Student: The target is a bacterial integron gene cassette protein, or possibly one domain of it: MRISAPSSLVGRAAVRERHRRGRINAPPLRSLYPALASLQVEFEFSDRVDFIPSPQVTVFHPPAPAYFRFACPYSDCDGEFDLTGVIDTAVNAHGPGTSGQLYCQGTRHRGVRCTLCLDYSISPHPV

The starting binder is a nanobody: QVQLQESGGGLVQAGGSLRLTCALSERTDSIKALGWFRQPPGKEREFVASLNVSNGVTHYTDSVKGRFTISRDNAENTLYLQMNSLKTEDTAVYYCAAGRRLRADRAEYYYYWGQGTQVTVSS

Co-folded model of the target and the binder:
């Protein structure tokens, strides 16, 4: 019997561990953005035309870890999403925020390219 | 049930301006996006502009950027589309819409629709 593990499962474990450590080690939001009273991050997942019912709203307060990366929610995907750049841009623009889309670049079970999309809305609230 | 009603359409010469108004019958926490769509004669309905209800961030289709402005009056529960520098290709039935998703640039993401108001731009 040939023994193989799907490469997506090995890669997903590595992604999950990287983000676990990253969250633990992240500086607090107040260190990066001292003029920020809160940061609201709202996101929804979709796959092609189907929406995945699990909208997320997170409000980051100044003591919260400033870590904006996470593993793809598909349990068989080794992909990740990184909101760091869009959040930094939104906070430093001093406007109402931004919205947009990110696409998972990961690989799923049986080597299938992930098609998951993250729709996001970033709302910084200054002091 | 949220009901939407457009007004402000009409006949205008190219280069002119119109302001469309959309009255929403009620406010609900489930609405995440407000938008304007248009259907030109003989064409499919197309996206014009959207506004995120939570933070007010707006998006526009390329052909209207710099000419059209979407805005909202939260106290009056009213959505507006200010249309400046109108062109004959802006002739269409304009619809306001409300959706329950953050993604707001496609008609299938909008749940509530108005009946439409005709805008005709003459040369």
């Amino acid at each position: 019997m040939r023994i193989s593990a799907p490469s997506s499962l090995v890669g997903r474990a590595a992604v999950r561990e990287r983000h676990r450590r990253g969250r633990i080690n992240a500086p607090p939001l107040r260190s990066l953005y001292p003029a920020l009273a809160s940061l609201q991050v709202e996101f929804e997942f979709s796959d092609r035309v189907d929406f995945i019912p699990s909208p997320q709203v997170t409000v980051f307060h100044p003591p919260a870890p400033a870590y904006f990366r996470f593993a793809c929610p598909y349990s068989d995907c080794d992909g990740e999403f990184d909101l760091t750049g869009v959040i930094d841009t939104a906070v430093n623009a001093h406007g109402p925020g931004t919205s947009g889309q990110l696409y998972c670049q990961g690989t799923r079970h049986r080597g299938v390219r992930c098609t998951l999309c993250l729709d996001y809305s970033i709302s910084p609230h200054p002091v | 049930q949220v009901q939407l009603q457009e007004s402000g359409g009409g006949l205008v010469q190219a280069g002119g301006s119109l302001r469309l108004t959309c009255a929403l019958s009620e406010r609900t926490d489930s609405i995440k996006a407000l938008g304007w769509f248009r259907q030109p004669p003989g064409k499919e309905r197309e996206f014009v502009a959207s506004l995120n209800v939570s933070n007010g961030v707006t998006h526009y289709t390329d052909s209207v950027k710099g000419r059209f402005t979407i805005s909202r009056d939260n106290a009056e529960n009213t959505l507006y589309l200010q249309m400046n520098s109108l062109k004959t290709e802006d002739t269409a039935v304009y619809y306001c819409a409300a959706g329950r998703r953050l993604r707001a640039d496609r008609a299938e993401y909008y749940y509530y629709w108005g009946q439409g108001t005709q805008v005709t731009v003459s040369s």

Where do they meet?

Tutor: Mainly on target strands carrying E42, E44, D119 and S121, beside a loop bearing F51. Numbering is sequential along each chain, with no antibody scheme. However plausible they look, the structures and binding effects here are computed, not measured.

Student: Take R103Y+Y109R in the binder's CDR3. R103 forms a salt bridge with target D119, and Y109 rests against target F51. What happens?

Tutor: The mutant ranks far worse than the start, which remains the working design. No reliable pose emerges. Losing a charge pair and an aromatic contact together may be responsible.

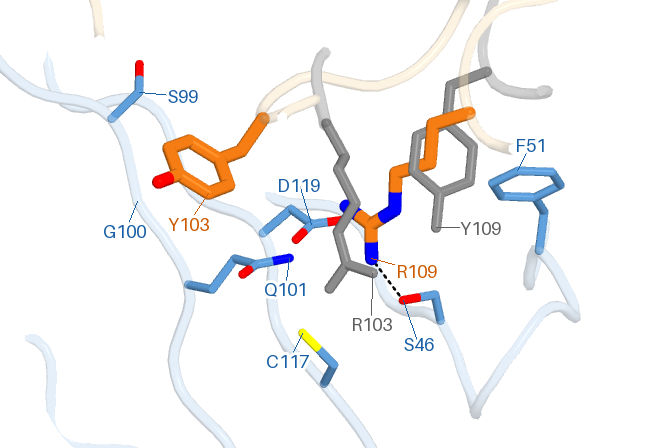
R103Y+Y109R near target F51 and D119, with old side chains gray, new ones orange and target residues blue. Only one of the repeated predictions is pictured each time, with dashes for its possible hydrogen bonds; the text goes by what most predictions agree on, which may be fewer bonds.

Student: What about S54E+V57F in CDR2? S54 grazes target Q40, E42 and S123, while V57 lies against target G97.

Tutor: Predicted affinity decreases sharply, and the binder's placement is uncertain. Glutamate may repel target E42, or phenylalanine may be too bulky.

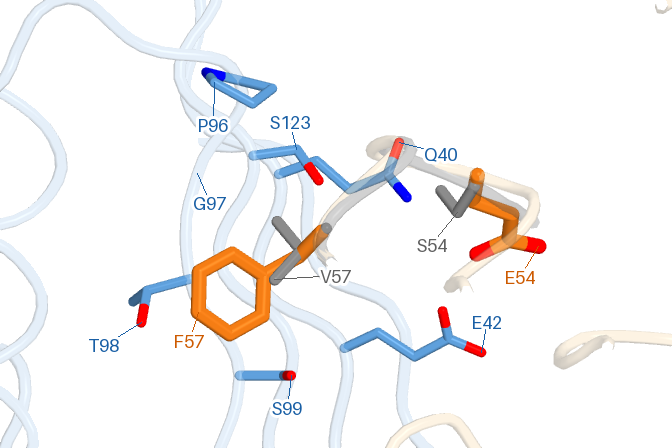
S54E+V57F overlaid on the earlier pose, near target E42 and G97.

Student: And V57S+L102N? V57 meets target G97. L102 contacts target E42, F43, E44, D119, Y120 and S121, with a backbone hydrogen bond to E44.

Tutor: It is far inferior by the score, with no dependable pose. Both edits turn nonpolar side chains polar, which probably makes burial costly.

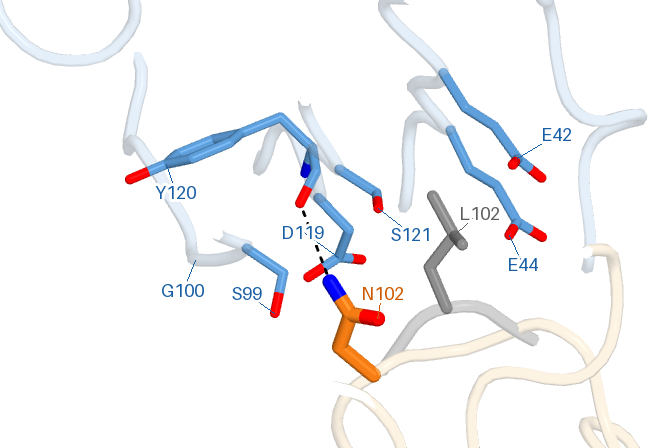
L102N amid target E42, E44 and Y120.

Student: How does R103Y+Y109I fare, again changing the partners of target D119 and F51?

Tutor: It ranks far worse, and its contacts are unresolved. Both R103Y mutants remove the salt bridge, a plausible cause, though neither isolates it.

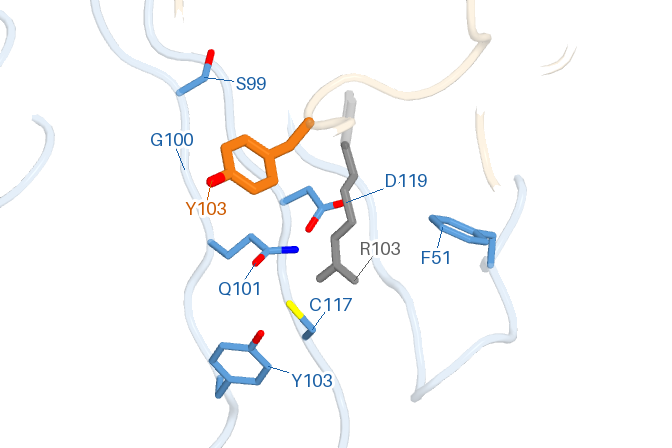
R103Y near target Q101 and D119.

Student: In CDR3, R100 brushes target E44 and R101 leans on target F51. What does R100I+R101K do?

Tutor: Predicted affinity decreases, and no clear pose results. Lysine keeps the charge but lacks arginine's flat guanidinium group, which may suit that phenylalanine. R100I could also contribute.

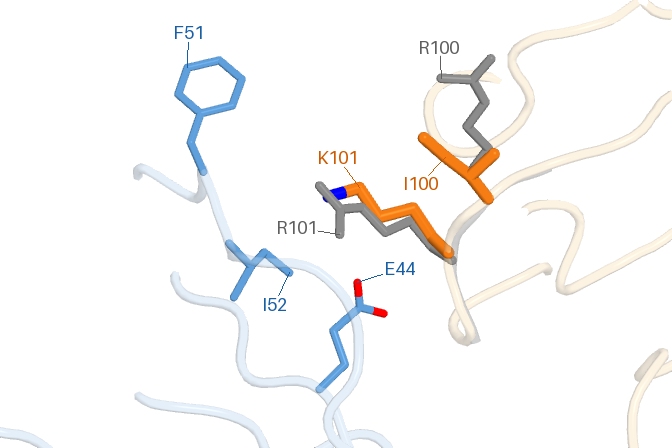
R100I+R101K near target E44, F51 and I52.

Student: Consider N55L+L102R. N55 hydrogen-bonds to target S121, S123 and the I122 backbone, and L102 sits across the strands.

Tutor: That is predicted to destabilize the complex greatly, leaving the geometry uncertain. Leucine's side chain cannot make those hydrogen bonds, and arginine may fit poorly despite the acids nearby.

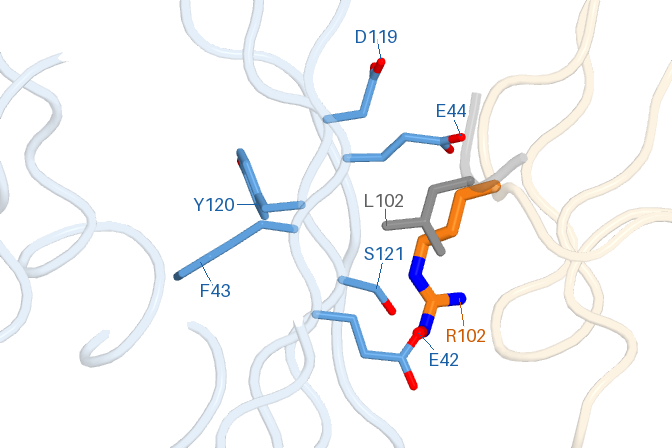
L102R among target E42, E44 and D119.

Student: What of V57F+R101S, where the old residues touch target G97 and F51 respectively?

Tutor: It ranks far worse, without a trustworthy pose. Crowding by V57F is again a suspect, but serine may also be too short to reach target F51.

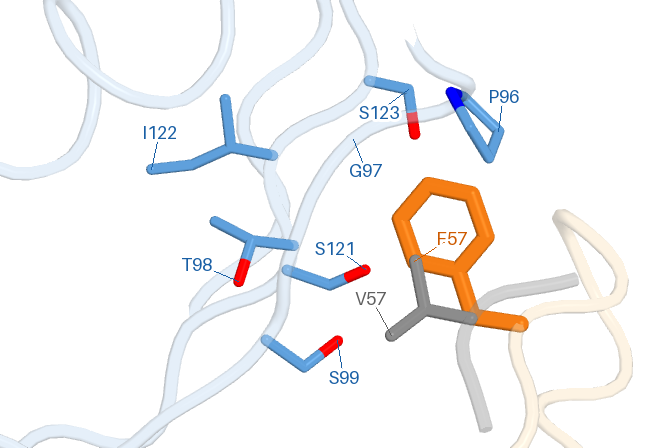
V57F beside target P96, G97 and T98.

Student: And R100K+Y109P? R100 only skims target E44, and Y109 contacts target F51.

Tutor: This mutant ranks better and becomes the working design. Both new residues keep those contacts, and binder R103 gains packing against target Q101. Proline may favorably restrict CDR3's shape, though neither edit can be credited alone.

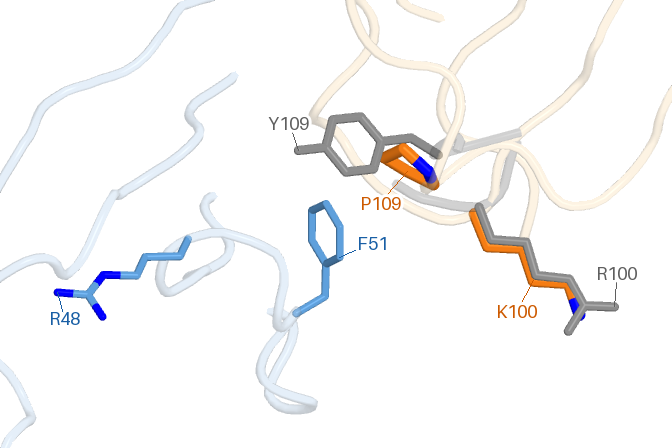
R100K+Y109P with target R48 and F51.

Student: How about L102Y+P109K, replacing the leucine on the strands and the proline against target F51?

Tutor: By the score it is far inferior, and its placement is unclear. Tyrosine may overfill the leucine's space, while lysine may loosen the loop.

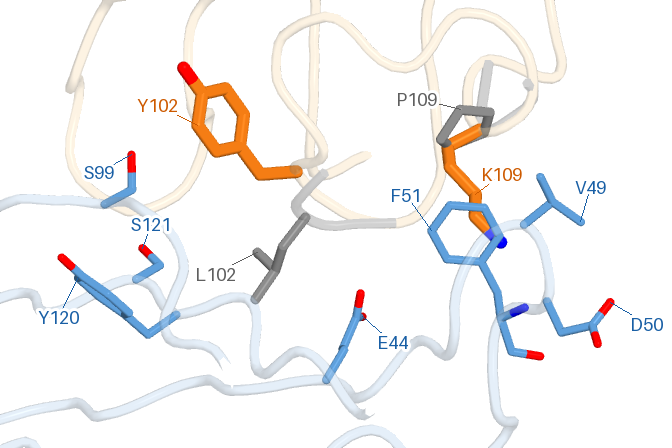
L102Y+P109K overlaid on the earlier pose, near target E44, F51 and Y120.

Student: What does N55Y+L102V give? N55 now touches target P96 and hydrogen-bonds to S121 and the I122 backbone. L102 still spans the strands.

Tutor: A large decrease in predicted affinity, with no settled pose. Valine is nonpolar but perhaps too short, and tyrosine probably cannot reproduce asparagine's bonding geometry.

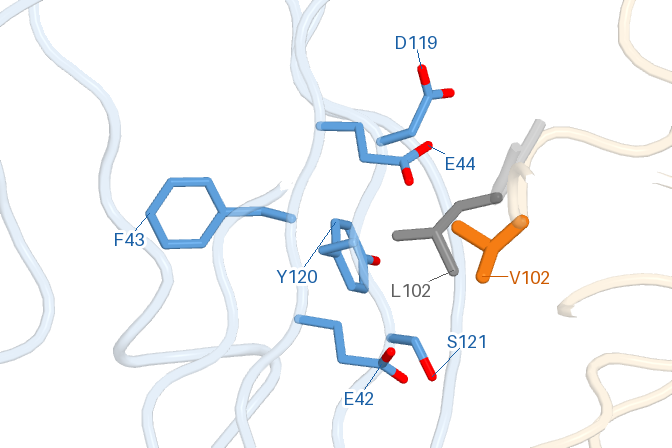
L102V overlaid on the earlier pose, near target F43 and Y120.

Student: Binder N52 hydrogen-bonds to target S121, and P109 meets target F51. What happens with N52R+P109Y?

Tutor: It ranks worse. R52 bonds to target S99 instead, Y109 keeps the F51 contact, and binder R103 gains a hydrogen bond to target S46. However, binder K32 loses a salt bridge to target E44, R101 its packing there, and L102 its contact with target S121. The larger residues may shift the interface.

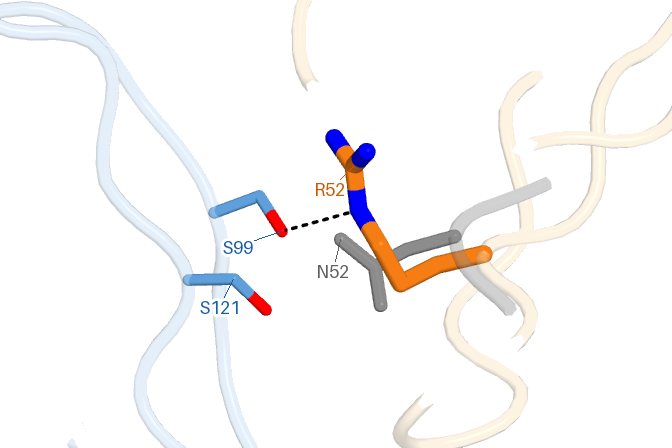
N52R beside target S99 and S121.

Student: And S54R+A107P? S54 now hydrogen-bonds to target E42, while A107 in CDR3 has no consistent target contact.

Tutor: The pair is predicted to stabilize the complex and joins the working design. R54 forms a salt bridge with target E42 and lies against Q40, a likely source of the gain. P107 still lacks steady contact but might shape the loop.

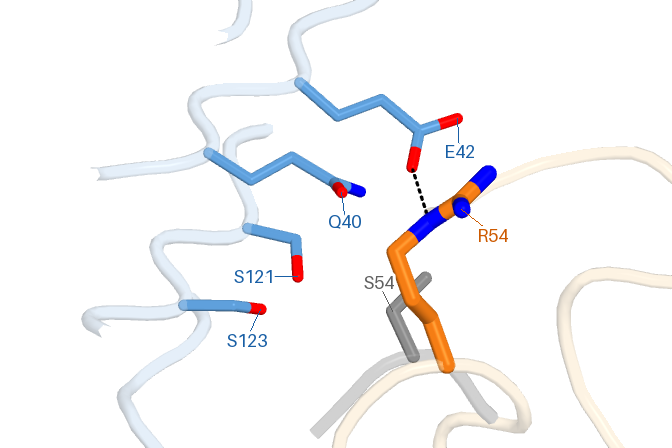
S54R near target Q40 and E42.

Student: What about R54I+R106V? R54 engages target Q40 and E42, and R106 in CDR3 hydrogen-bonds to the backbone of target R48.

Tutor: Predicted affinity decreases. I54 only grazes target Q40, E42 and S123, and V106 just brushes target F51. Losing the polar interactions probably explains it.

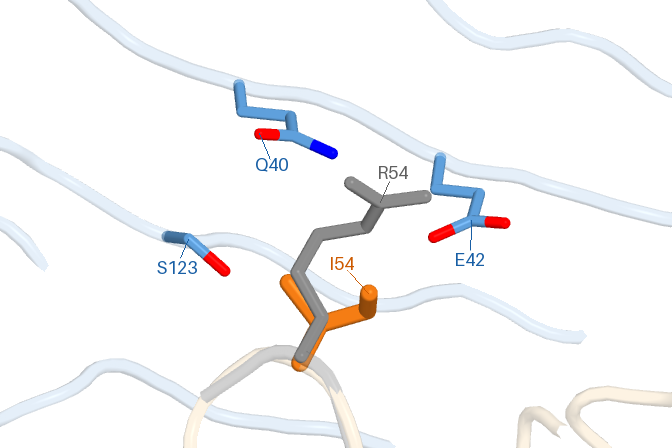
R54I near target Q40, E42 and S123.

Student: Then N52L+K100E, where N52 bonds to target S121 and K100 lightly touches target E44?

Tutor: It is superior by the score, so both edits enter the working design. L52 skims target S99 and S121, E100 hardly meets target E44, and binder N55 loses its bond to the target's I122 backbone. These contacts do not explain the gain.

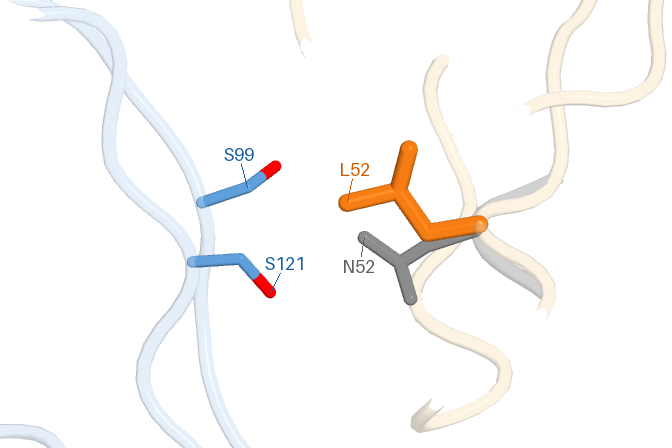
N52L beside target S99 and S121.

Student: How does R101W+L102H do? R101 now contacts target F51, salt-bridges to E44 and hydrogen-bonds to the F45 and I52 backbones. L102 retains its strand contacts.

Tutor: It ranks far worse and cannot be placed reliably. Tryptophan probably breaks up arginine's polar network, and histidine may be too polar for the leucine's place.

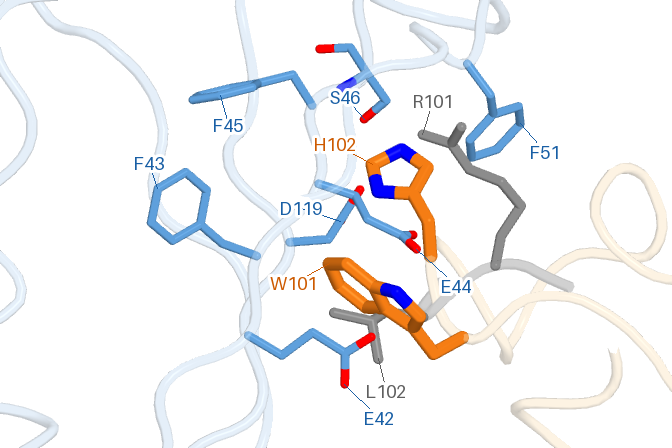
R101W+L102H overlaid on the earlier pose, near target E44, F45 and F51.

Student: And K32L+R54N? K32 in CDR1 forms salt bridges with target E42 and E44, while R54 pairs with E42 and touches Q40.

Tutor: The mutant is predicted to destabilize the complex. L32 scarcely reaches target E42, while N54 contacts and hydrogen-bonds to it. Binder R103 gains a backbone hydrogen bond to target E44, but these apparently cannot replace the salt bridges.

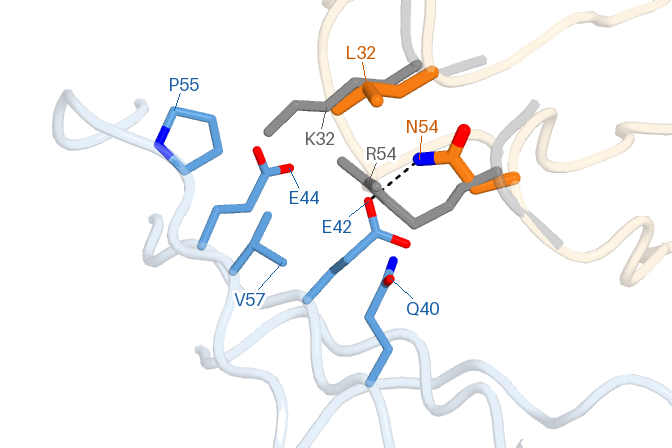
K32L+R54N near target Q40, E42 and E44.

Student: Which design is best overall?

Tutor: The one carrying N52L+S54R+R100E+A107P+Y109P. It ranks far better than the start, with moderate confidence in its predicted interface: QVQLQESGGGLVQAGGSLRLTCALSERTDSIKALGWFRQPPGKEREFVASLLVRNGVTHYTDSVKGRFTISRDNAENTLYLQMNSLKTEDTAVYYCAAGERLRADRPEPYYYWGQGTQVTVSS

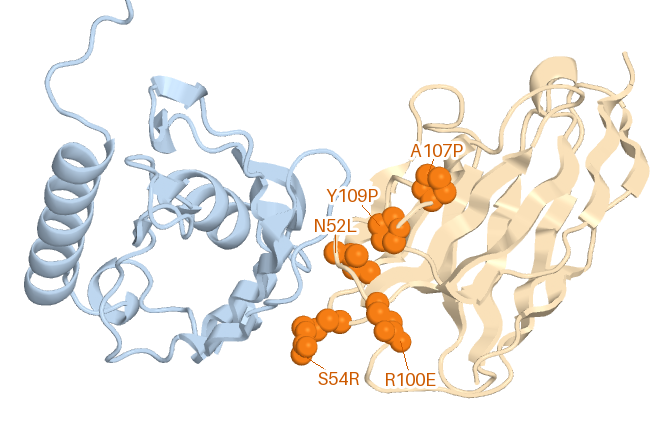
The whole final complex, with the target pale blue, the binder pale orange and side chains changed from the start as orange spheres.

Student: So what does this target want from a binder?

Tutor: The predictions favor a medium-sized nonpolar residue, L102, on the strands, surrounded by positive charges. Binder K32, R54 and R101 pair with the target's E42 and E44 patch, and R103 with target D119. Binder R101, R103 and P109 gather around target F51. In CDR2, polar N55 bonds to target S121 and S123, and compact V57 fits against target G97 and T98.

Positive charge is not needed everywhere, since the best design has glutamate at binder position 100. It also accommodates leucine at 52 and proline at 107. The predictions argue against replacing L102, enlarging V57 or removing the salt bridges, although every mutant pairs two edits, so each single-position preference remains an inference.